# A helical minibinder against a TIGR02265 family protein

The starting design is a 63-residue minibinder that rests two helices against its target, a TIGR02265 family protein from a Calditrichota bacterium. Helix 2 supplies most of the interface, lying along a surface rich in arginine and aromatic side chains, while helix 1 meets an adjoining patch.

Target sequence: MSTIRGLVFHSRFHYVKQHLDYTTRRNINEHLSEQVRNVVSEQVFPVNFYRFEMLQELDNAIVTVTTAAEQPLFQSIGREFAHAIVDRYFFNYTEAQKPQRFLAQFQRHYARLWGFGQIDIRPESTRKSTIILEYPVSVHPAYHIFMTSFLTNAIALCGGKSVQLNPVESEDDPQECRKYVTTWQ

Starting binder: LSREQRRSLRAQAREIRRQIREVRAQQRATEAAGTGPANLATANRLSDRVPNLQDALLYVQQQ

In silico complex, binder last:
């Protein structure tokens, strides 16, 4: 069973509360299945792990109700999440300004937020790494946008300038494995 | 939760925040000292402490 930390749900709640009006927020909630709506409405605890399918349903509801282009919306969520996570867990790397040190520690702590899949980060040079994300399940396209924005902005917070994070074509199923090359100045 | 329990949780949160500040100071010193194998091992031990303390803080705060 794939699980994800309640903190990730809160990145969506924060965006929805800050950027969408009451009617849209209500419509998103009503678009959720009753099971997921009950859990989300009662309380999502940041420390706890929840089924990943619930997050995917929430993301789908946001996309469907807002009819917004997924790219800018989930890029914004990913950017805000990078600030939240780096400030909480990796603050010293914003002072150290050494992105490879951040990436090494992020890999070691990936399971704090993701109760599924794995990440492999391979330093290639001082200013370049390969990132491989493996998922045991298919994920909503919005999740990939969220993850790439999160990683890009986290690297930037930790010293990367002009950060690029580009997908690499792979022989693997793109929905189950995503490979990226990230570079920064 | 009782009034006493809430006050105890707030005191726990303050102590956890104090320890986080202390460990972050140690992390800064470790990063400044360089990148040798012993120093990297210290950095890894310290980087385990901060997330553990932050998760404990989240647990206290969600009570």
């Amino acid at each position: 069973m794939s699980t994800i930390r309640g903190l990730v749900f809160h990145s969506r709640f924060h965006y929805v509360k800050q950027h969408l009006d009451y009617t849209t927020r209500r419509n998103i909630n009503e678009h959720l299945s009753e099971q997921v709506r009950n859990v989300v409405s009662e309380q999502v605890f940041p420390v706890n792990f929840y089924r990943f399918e619930m997050l995917q349903e929430l993301d789908n509801a946001i996309v469907t109700v807002t009819t917004a282009a997924e790219q800018p919306l989930f890029q914004s969520i990913g950017r805000e999440f990078a600030h939240a996570i780096v400030d909480r867990y990796f603050f010293n790397y914003t002072e150290a300004q050494k992105p490879q040190r951040f990436l090494a520690q992020f890999q070691r702590h990936y399971a704090r937020l993701w109760g599924f899949g794995q990440i492999d980060i391979r330093p290639e040079s001082t200013r370049k790494s390969t990132i491989i994300l493996e998922y045991p399940v298919s994920v909503h396209p919005a999740y990939h946008i969220f993850m790439t924005s999160f990683l890009t902005n986290a690297i930037a917070l930790c010293g990367g300038k002009s950060v690029q994070l580009n997908p690499v074509e792979s022989e693997d199923d793109p929905q189950e494995c995503r490979k990226y090359v990230t570079t920064w100045q | 939760l009782s009034r006493e329990q809430r006050r105890s949780l707030r005191a726990q949160a303050r102590e956890i925040r104090r320890q986080i500040r202390e460990v972050r100071a140690q992390q800064r010193a470790t990063e400044a000292a360089g990148t040798g194998p012993a120093n990297l091992a210290t950095a890894n031990r310290l980087s385990d402490r901060v997330p553990n303390l932050q998760d404990a803080l989240l647990y206290v705060q969600q009570q």

All structures and outcomes here are computed, and none has been checked by experiment. Each mutant is made from, and compared with, the current lead, meaning the best design so far.

## The middle of helix 2 and its neighbours

What does S47G+P51I do to the starting design?

Predicted affinity rises sharply. Binder P51 lies against target Y89, H109 and R112, and isoleucine keeps these partners while also reaching F90. It restores the backbone NH that proline lacks, which may steady the helix. Glycine gives up the hydrogen bonds from binder S47 to target Q105 and H109 and only grazes the surface. Neither change is tested alone, so they share the credit, and both pass into the current lead.

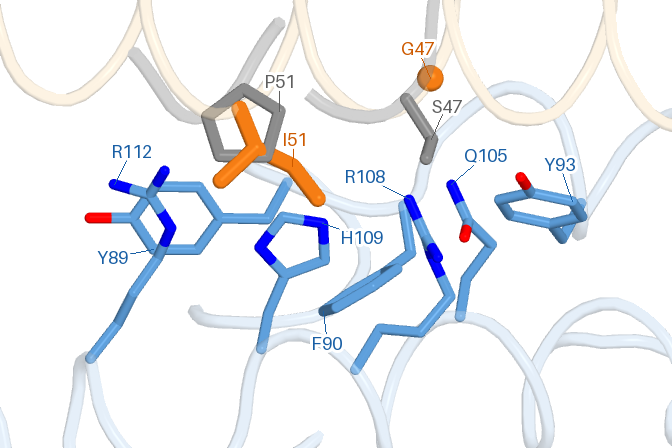
S47G and P51I near target Y89, F90, Q105, H109 and R112, with old side chains gray, new ones orange and target residues blue. In every panel, a dashed line is a polar contact in that particular model; a bond that most other predictions lack is treated as absent in the text.

How does D48Q+D55E fare?

It is predicted to bind far more weakly, with no reliable placement on the target. In the current lead, binder D48 forms a salt bridge with target R108, while binder D55 pairs with target R5 and R112 and hydrogen-bonds to Y89. Glutamine removes a charge, and glutamate moves one farther from the backbone. Either could upset these pairings.

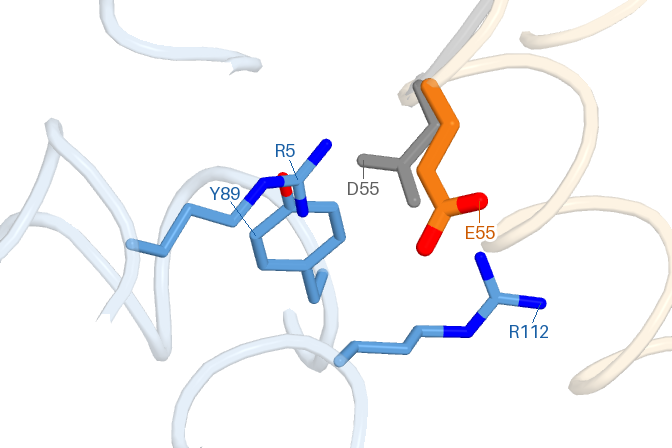
D55E laid onto the current lead's pose, beside target R5, Y89 and R112.

What follows from R28M+L58D?

Predicted affinity falls. Binder M28 touches target N92 and E95 but loses arginine's salt bridge to E95. Binder L58 nestles among target L7, V47 and R88; aspartate gains a salt bridge to R88 and a hydrogen bond to Y89 but leaves L7. Binder Q54 also loses its bond to the target backbone. The new polar contacts may not repay the cost of stripping water from a charge in a partly nonpolar site.

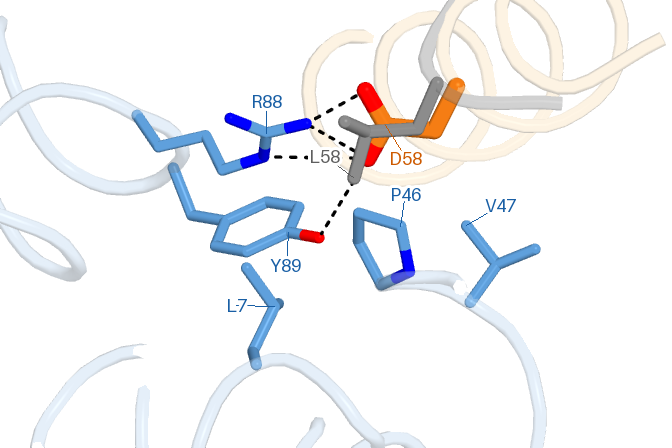
L58D among target L7, P46, V47, R88 and Y89.

What happens with D48L+Q54D?

This pair is predicted to weaken binding greatly, and no dependable pose emerges. Leucine cannot reproduce the polar contacts of binder D48 with target Q105, R108 and H109. Binder Q54 lies against target R88 and Y89 and hydrogen-bonds to the R88 backbone, whereas aspartate is shorter and has no side-chain donor. This mutant alone cannot show which loss matters more.

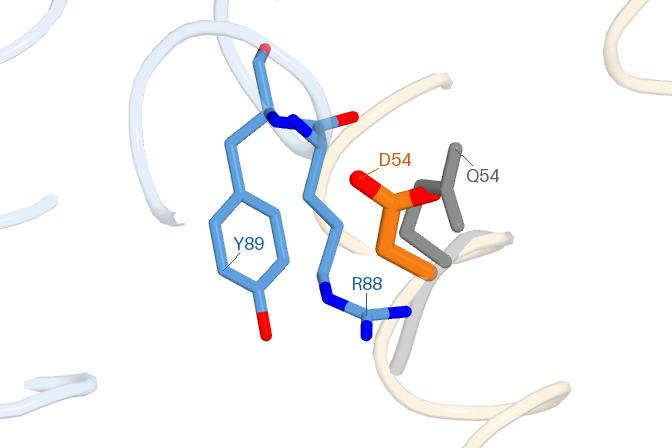
Q54D superimposed on the current lead's pose, with target R88 and Y89.

## Around target Q105 and R108

How does R28I+N44S compare?

Predicted affinity is about the same, and the current lead stays. Binder I28 exchanges the salt bridge with target E95 for contact with N92. Binder S44 drops asparagine's hydrogen bond to target R101 but makes others to Q105 and R108. The exchanges may balance, or each may count for little.

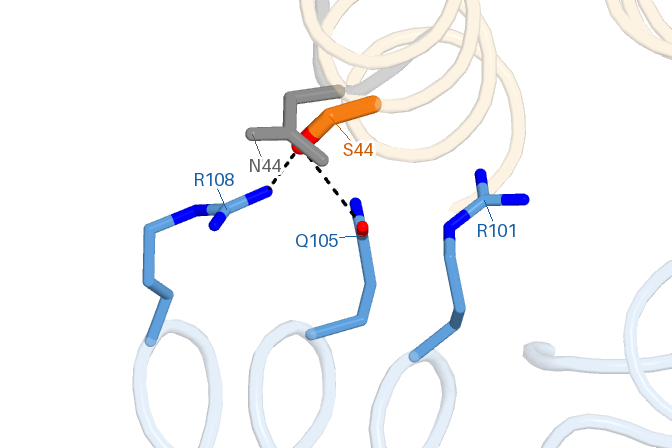
N44S beside target R101, Q105 and R108.

What is the effect of D48N+V50A?

Predicted affinity decreases steeply, and the binder cannot be placed with confidence. Asparagine keeps the shape of binder D48 but not the charge that pairs with target R108. Binder V50 only brushes target Y89, which makes the lost charge a tempting explanation, although trimming valine could also alter the binder's own packing.

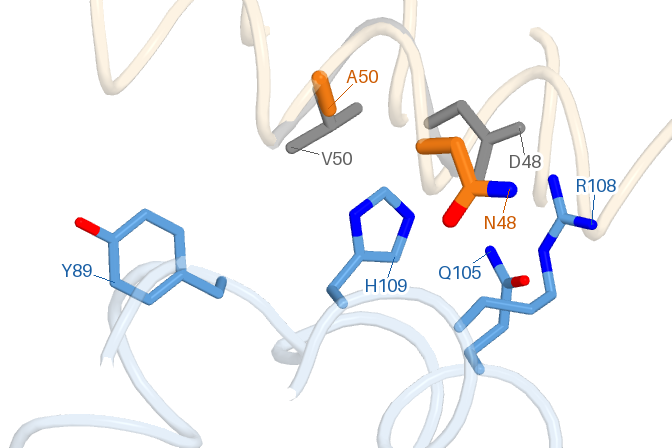
D48N and V50A overlaid on the current lead's pose, with target Y89, Q105, R108 and H109.

## The aromatic patch at target Y89 and F90

Where does E31I+I51V leave the design?

The mutant is predicted to bind much more weakly, and in a different pose. Binder I31 loses glutamate's salt bridge to target R101. Binder I51 sits against target Y89, F90, H109 and R112, but V51 ends up by L7, P46, V47, R88 and Y89. A smaller side chain and a missing charge pair may together leave too little to hold the earlier arrangement.

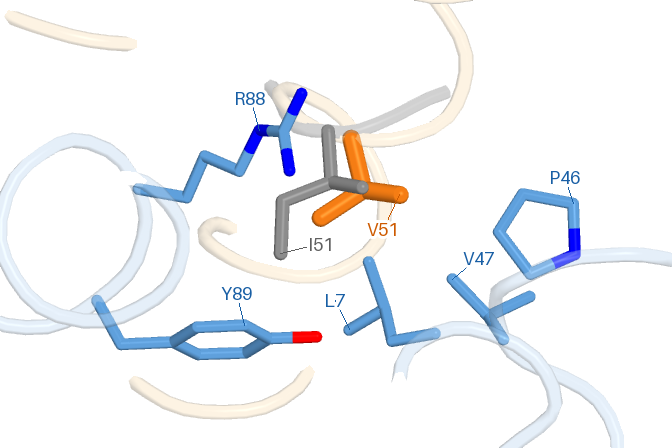
I51V with the old binder laid onto the new pose, near target L7, P46, V47, R88 and Y89.

And what of N44D+I51W?

Predicted affinity increases. Binder W51 keeps isoleucine's partners and extends to target L113, suggesting that its broad ring fills the site more fully. Binder D44 trades a hydrogen bond with target R101 for a salt bridge with R108. Elsewhere, binder E31 gains contact with target Y93 and binder V50 settles against target Y89, while binder D48 loses its hydrogen bonds to target Q105 and H109. Either change could drive the gain, and both join the current lead.

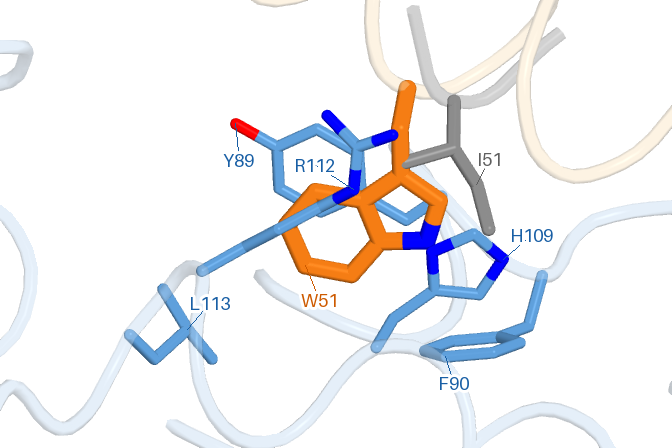
I51W among target Y89, F90, H109, R112 and L113.

## Facing target R5, R108 and R112

What does D48H+D55S do?

Predicted affinity falls a long way, leaving no trustworthy pose. The changes remove the carboxylates through which binder D48 pairs with target R108 and binder D55 with target R5. A mostly neutral histidine and a short serine probably complement this positive surface less well.

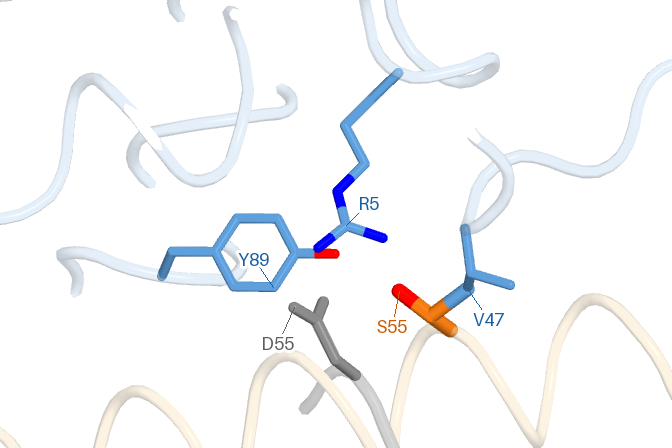
D55S with target R5, V47 and Y89.

How does the design respond to R28Y+D48E?

Predicted affinity hardly moves, so neither change is kept. Binder E48 retains the salt bridge to target R108, adds one to R112 and touches H109. Binder Y28 leans on target E95 without arginine's charge pairing. Position 48 appears to have room for a longer acid.

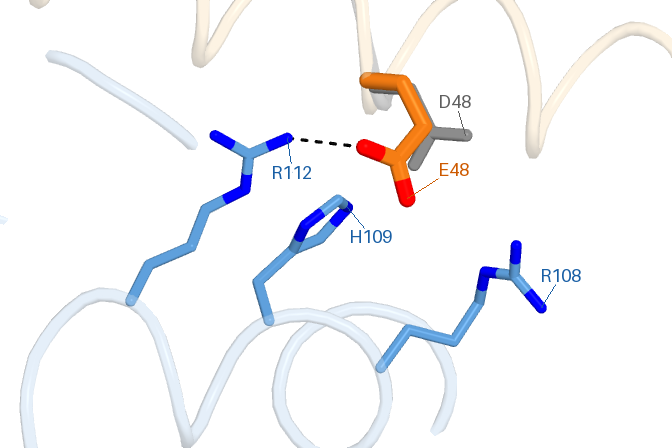
D48E beside target R108, H109 and R112.

What comes of A43N+D55Q?

Binding is predicted to weaken markedly. Binder position 43 scarcely meets the target before or after. Binder Q55 still hydrogen-bonds to target Y89 but loses the salt bridge to R5, and helix 1 loses hydrogen bonds to target N92 and Y93. The missing charge is the likelier cause, though asparagine also favors a helix less than alanine does.

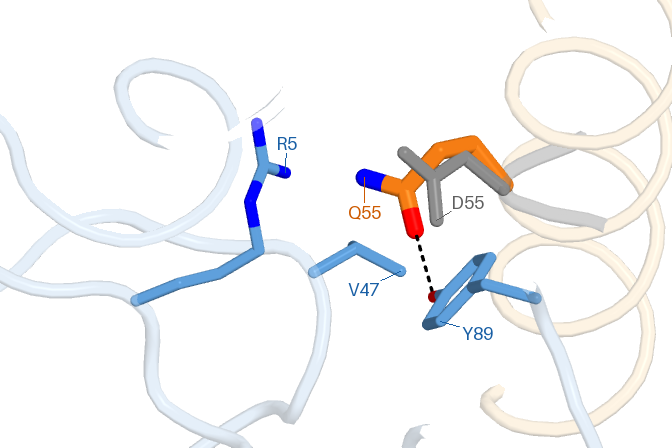
D55Q near target R5, V47 and Y89.

## Helix 1 along target D87 to R101

How does R24L+R28G turn out?

Predicted affinity stays roughly level, and the current lead stands. Binder L24 gives up arginine's hydrogen bonds to the backbone of target D87 and R88, along with its contact with F91. Binder G28 cannot pair with target E95. Well connected as they look, these arginines seem to add little overall, perhaps because water competes for their partners.

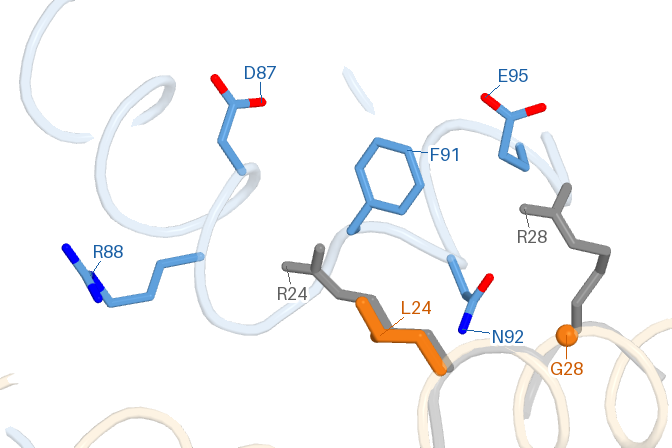
R24L and R28G opposite target D87, R88, F91, N92 and E95.

What about E31W+Q54R?

There is a large decrease in predicted affinity. Binder W31 lies over target N92, Y93 and A96 but forfeits glutamate's salt bridge to R101 and hydrogen bond to Y93. Binder R54 keeps most of glutamine's contacts yet puts a positive charge beside target R88, and binder R24 lets go of the target backbone. Lost attraction, added repulsion or both could be responsible.

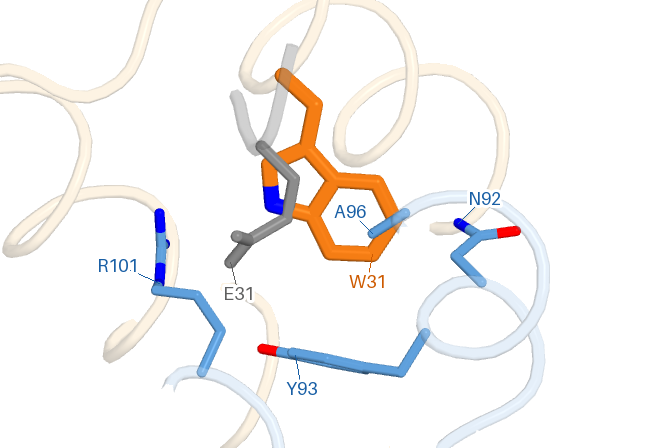
E31W with target N92, Y93, A96 and R101.

## Along helix 2 and out to the rim

What results from G47S+V50M?

Predicted binding is essentially unchanged, and the mutant is set aside. Restored binder S47 hydrogen-bonds to target Q105 and H109, while binder M50 meets target Y89 more loosely than valine does. Glycine thus seems dispensable here, which hints that position 51 drove the gain from S47G+P51I.

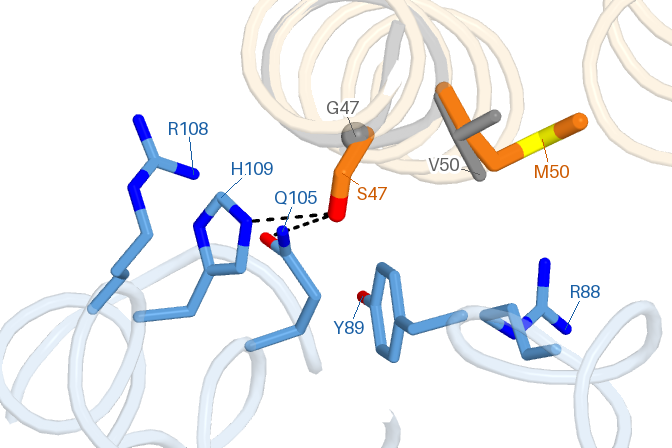
G47S and V50M near target R88, Y89, Q105 and H109.

How does D48L+Q62H compare with the current lead?

Predicted affinity holds about steady, and neither change is adopted. Binder L48 loses the salt bridge to target R108, and binder position 62 shifts from target F45 to P46. New salt bridges, from binder D55 to target R112 and binder E31 to target K98, may compensate. Binder D48 is evidently not essential in this design, possibly because D44 now also faces target R108. The earlier loss with D48L+Q54D could therefore reflect either Q54D or the absence of binder D44 and W51.

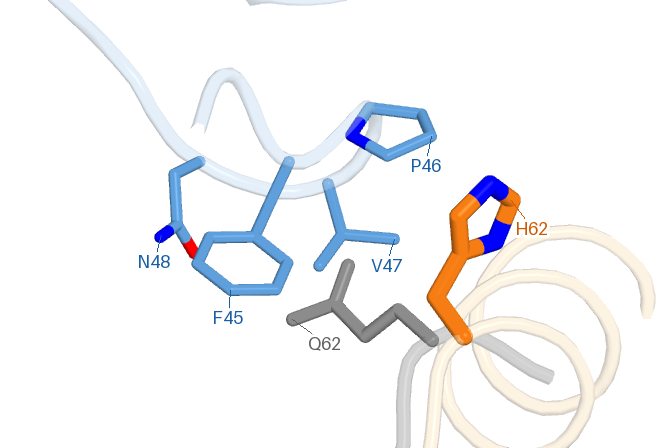
Q62H beside target F45, P46, V47 and N48.

What is the outcome of R24H+Q62P?

The mutant is predicted to bind about as tightly as the current lead, which remains in place. Binder H24 keeps contact with target F91 but loses the hydrogen bonds to D87, R88 and N92. Binder P62 leaves target F45 and finds no lasting partner. So near the chain's end, proline probably has little helix to disturb.

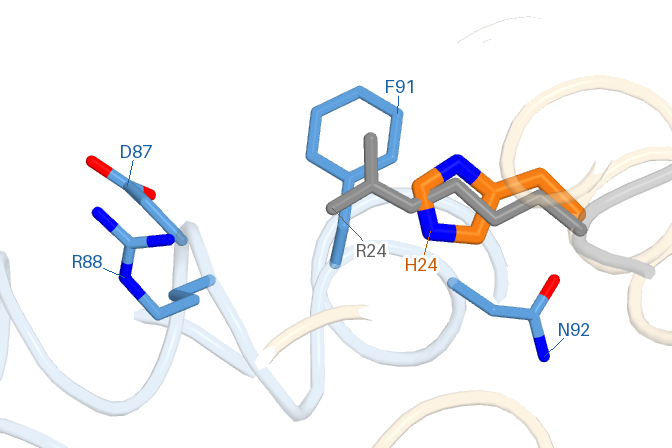
R24H with target D87, R88, F91 and N92.

## The interface as a whole

The best design carries N44D+S47G+P51W relative to the start and is predicted to bind far more tightly, with a confidently modelled interface.

Final binder: LSREQRRSLRAQAREIRRQIREVRAQQRATEAAGTGPANLATADRLGDRVWNLQDALLYVQQQ

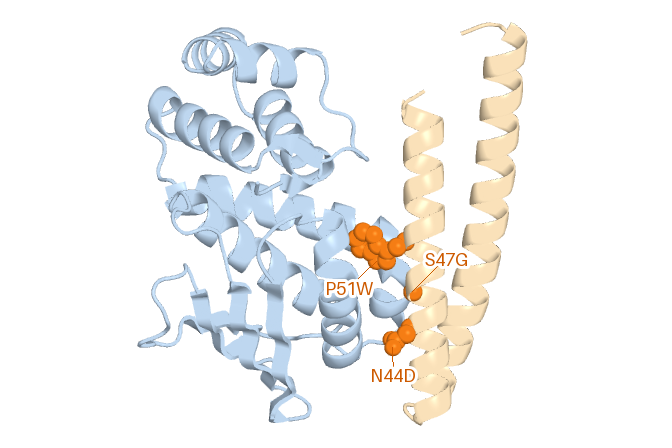
The final complex, with the target pale blue, the binder pale orange and side chains that differ from the start as orange spheres.

The predictions favor a large hydrophobic side chain at binder position 51, with tryptophan covering target Y89, F90, H109, R112 and L113. Around it they favor acids facing the target's arginines: binder D55 for R5, E31 for R101, and an acid at 44 or 48 for R108. Binder Q54 offers a neutral hydrogen-bonding group to target R88, and binder L58 suits the nonpolar patch at target L7 and V47. Binder positions 24, 28, 47 and 62 tolerate the alternatives tried.

Because the changes all come in pairs, these assignments are inferences. On that footing, the predictions argue against shrinking binder position 51, replacing D55 or E31, placing a charge at 54 or 58, and leaving target R108 without an acidic partner.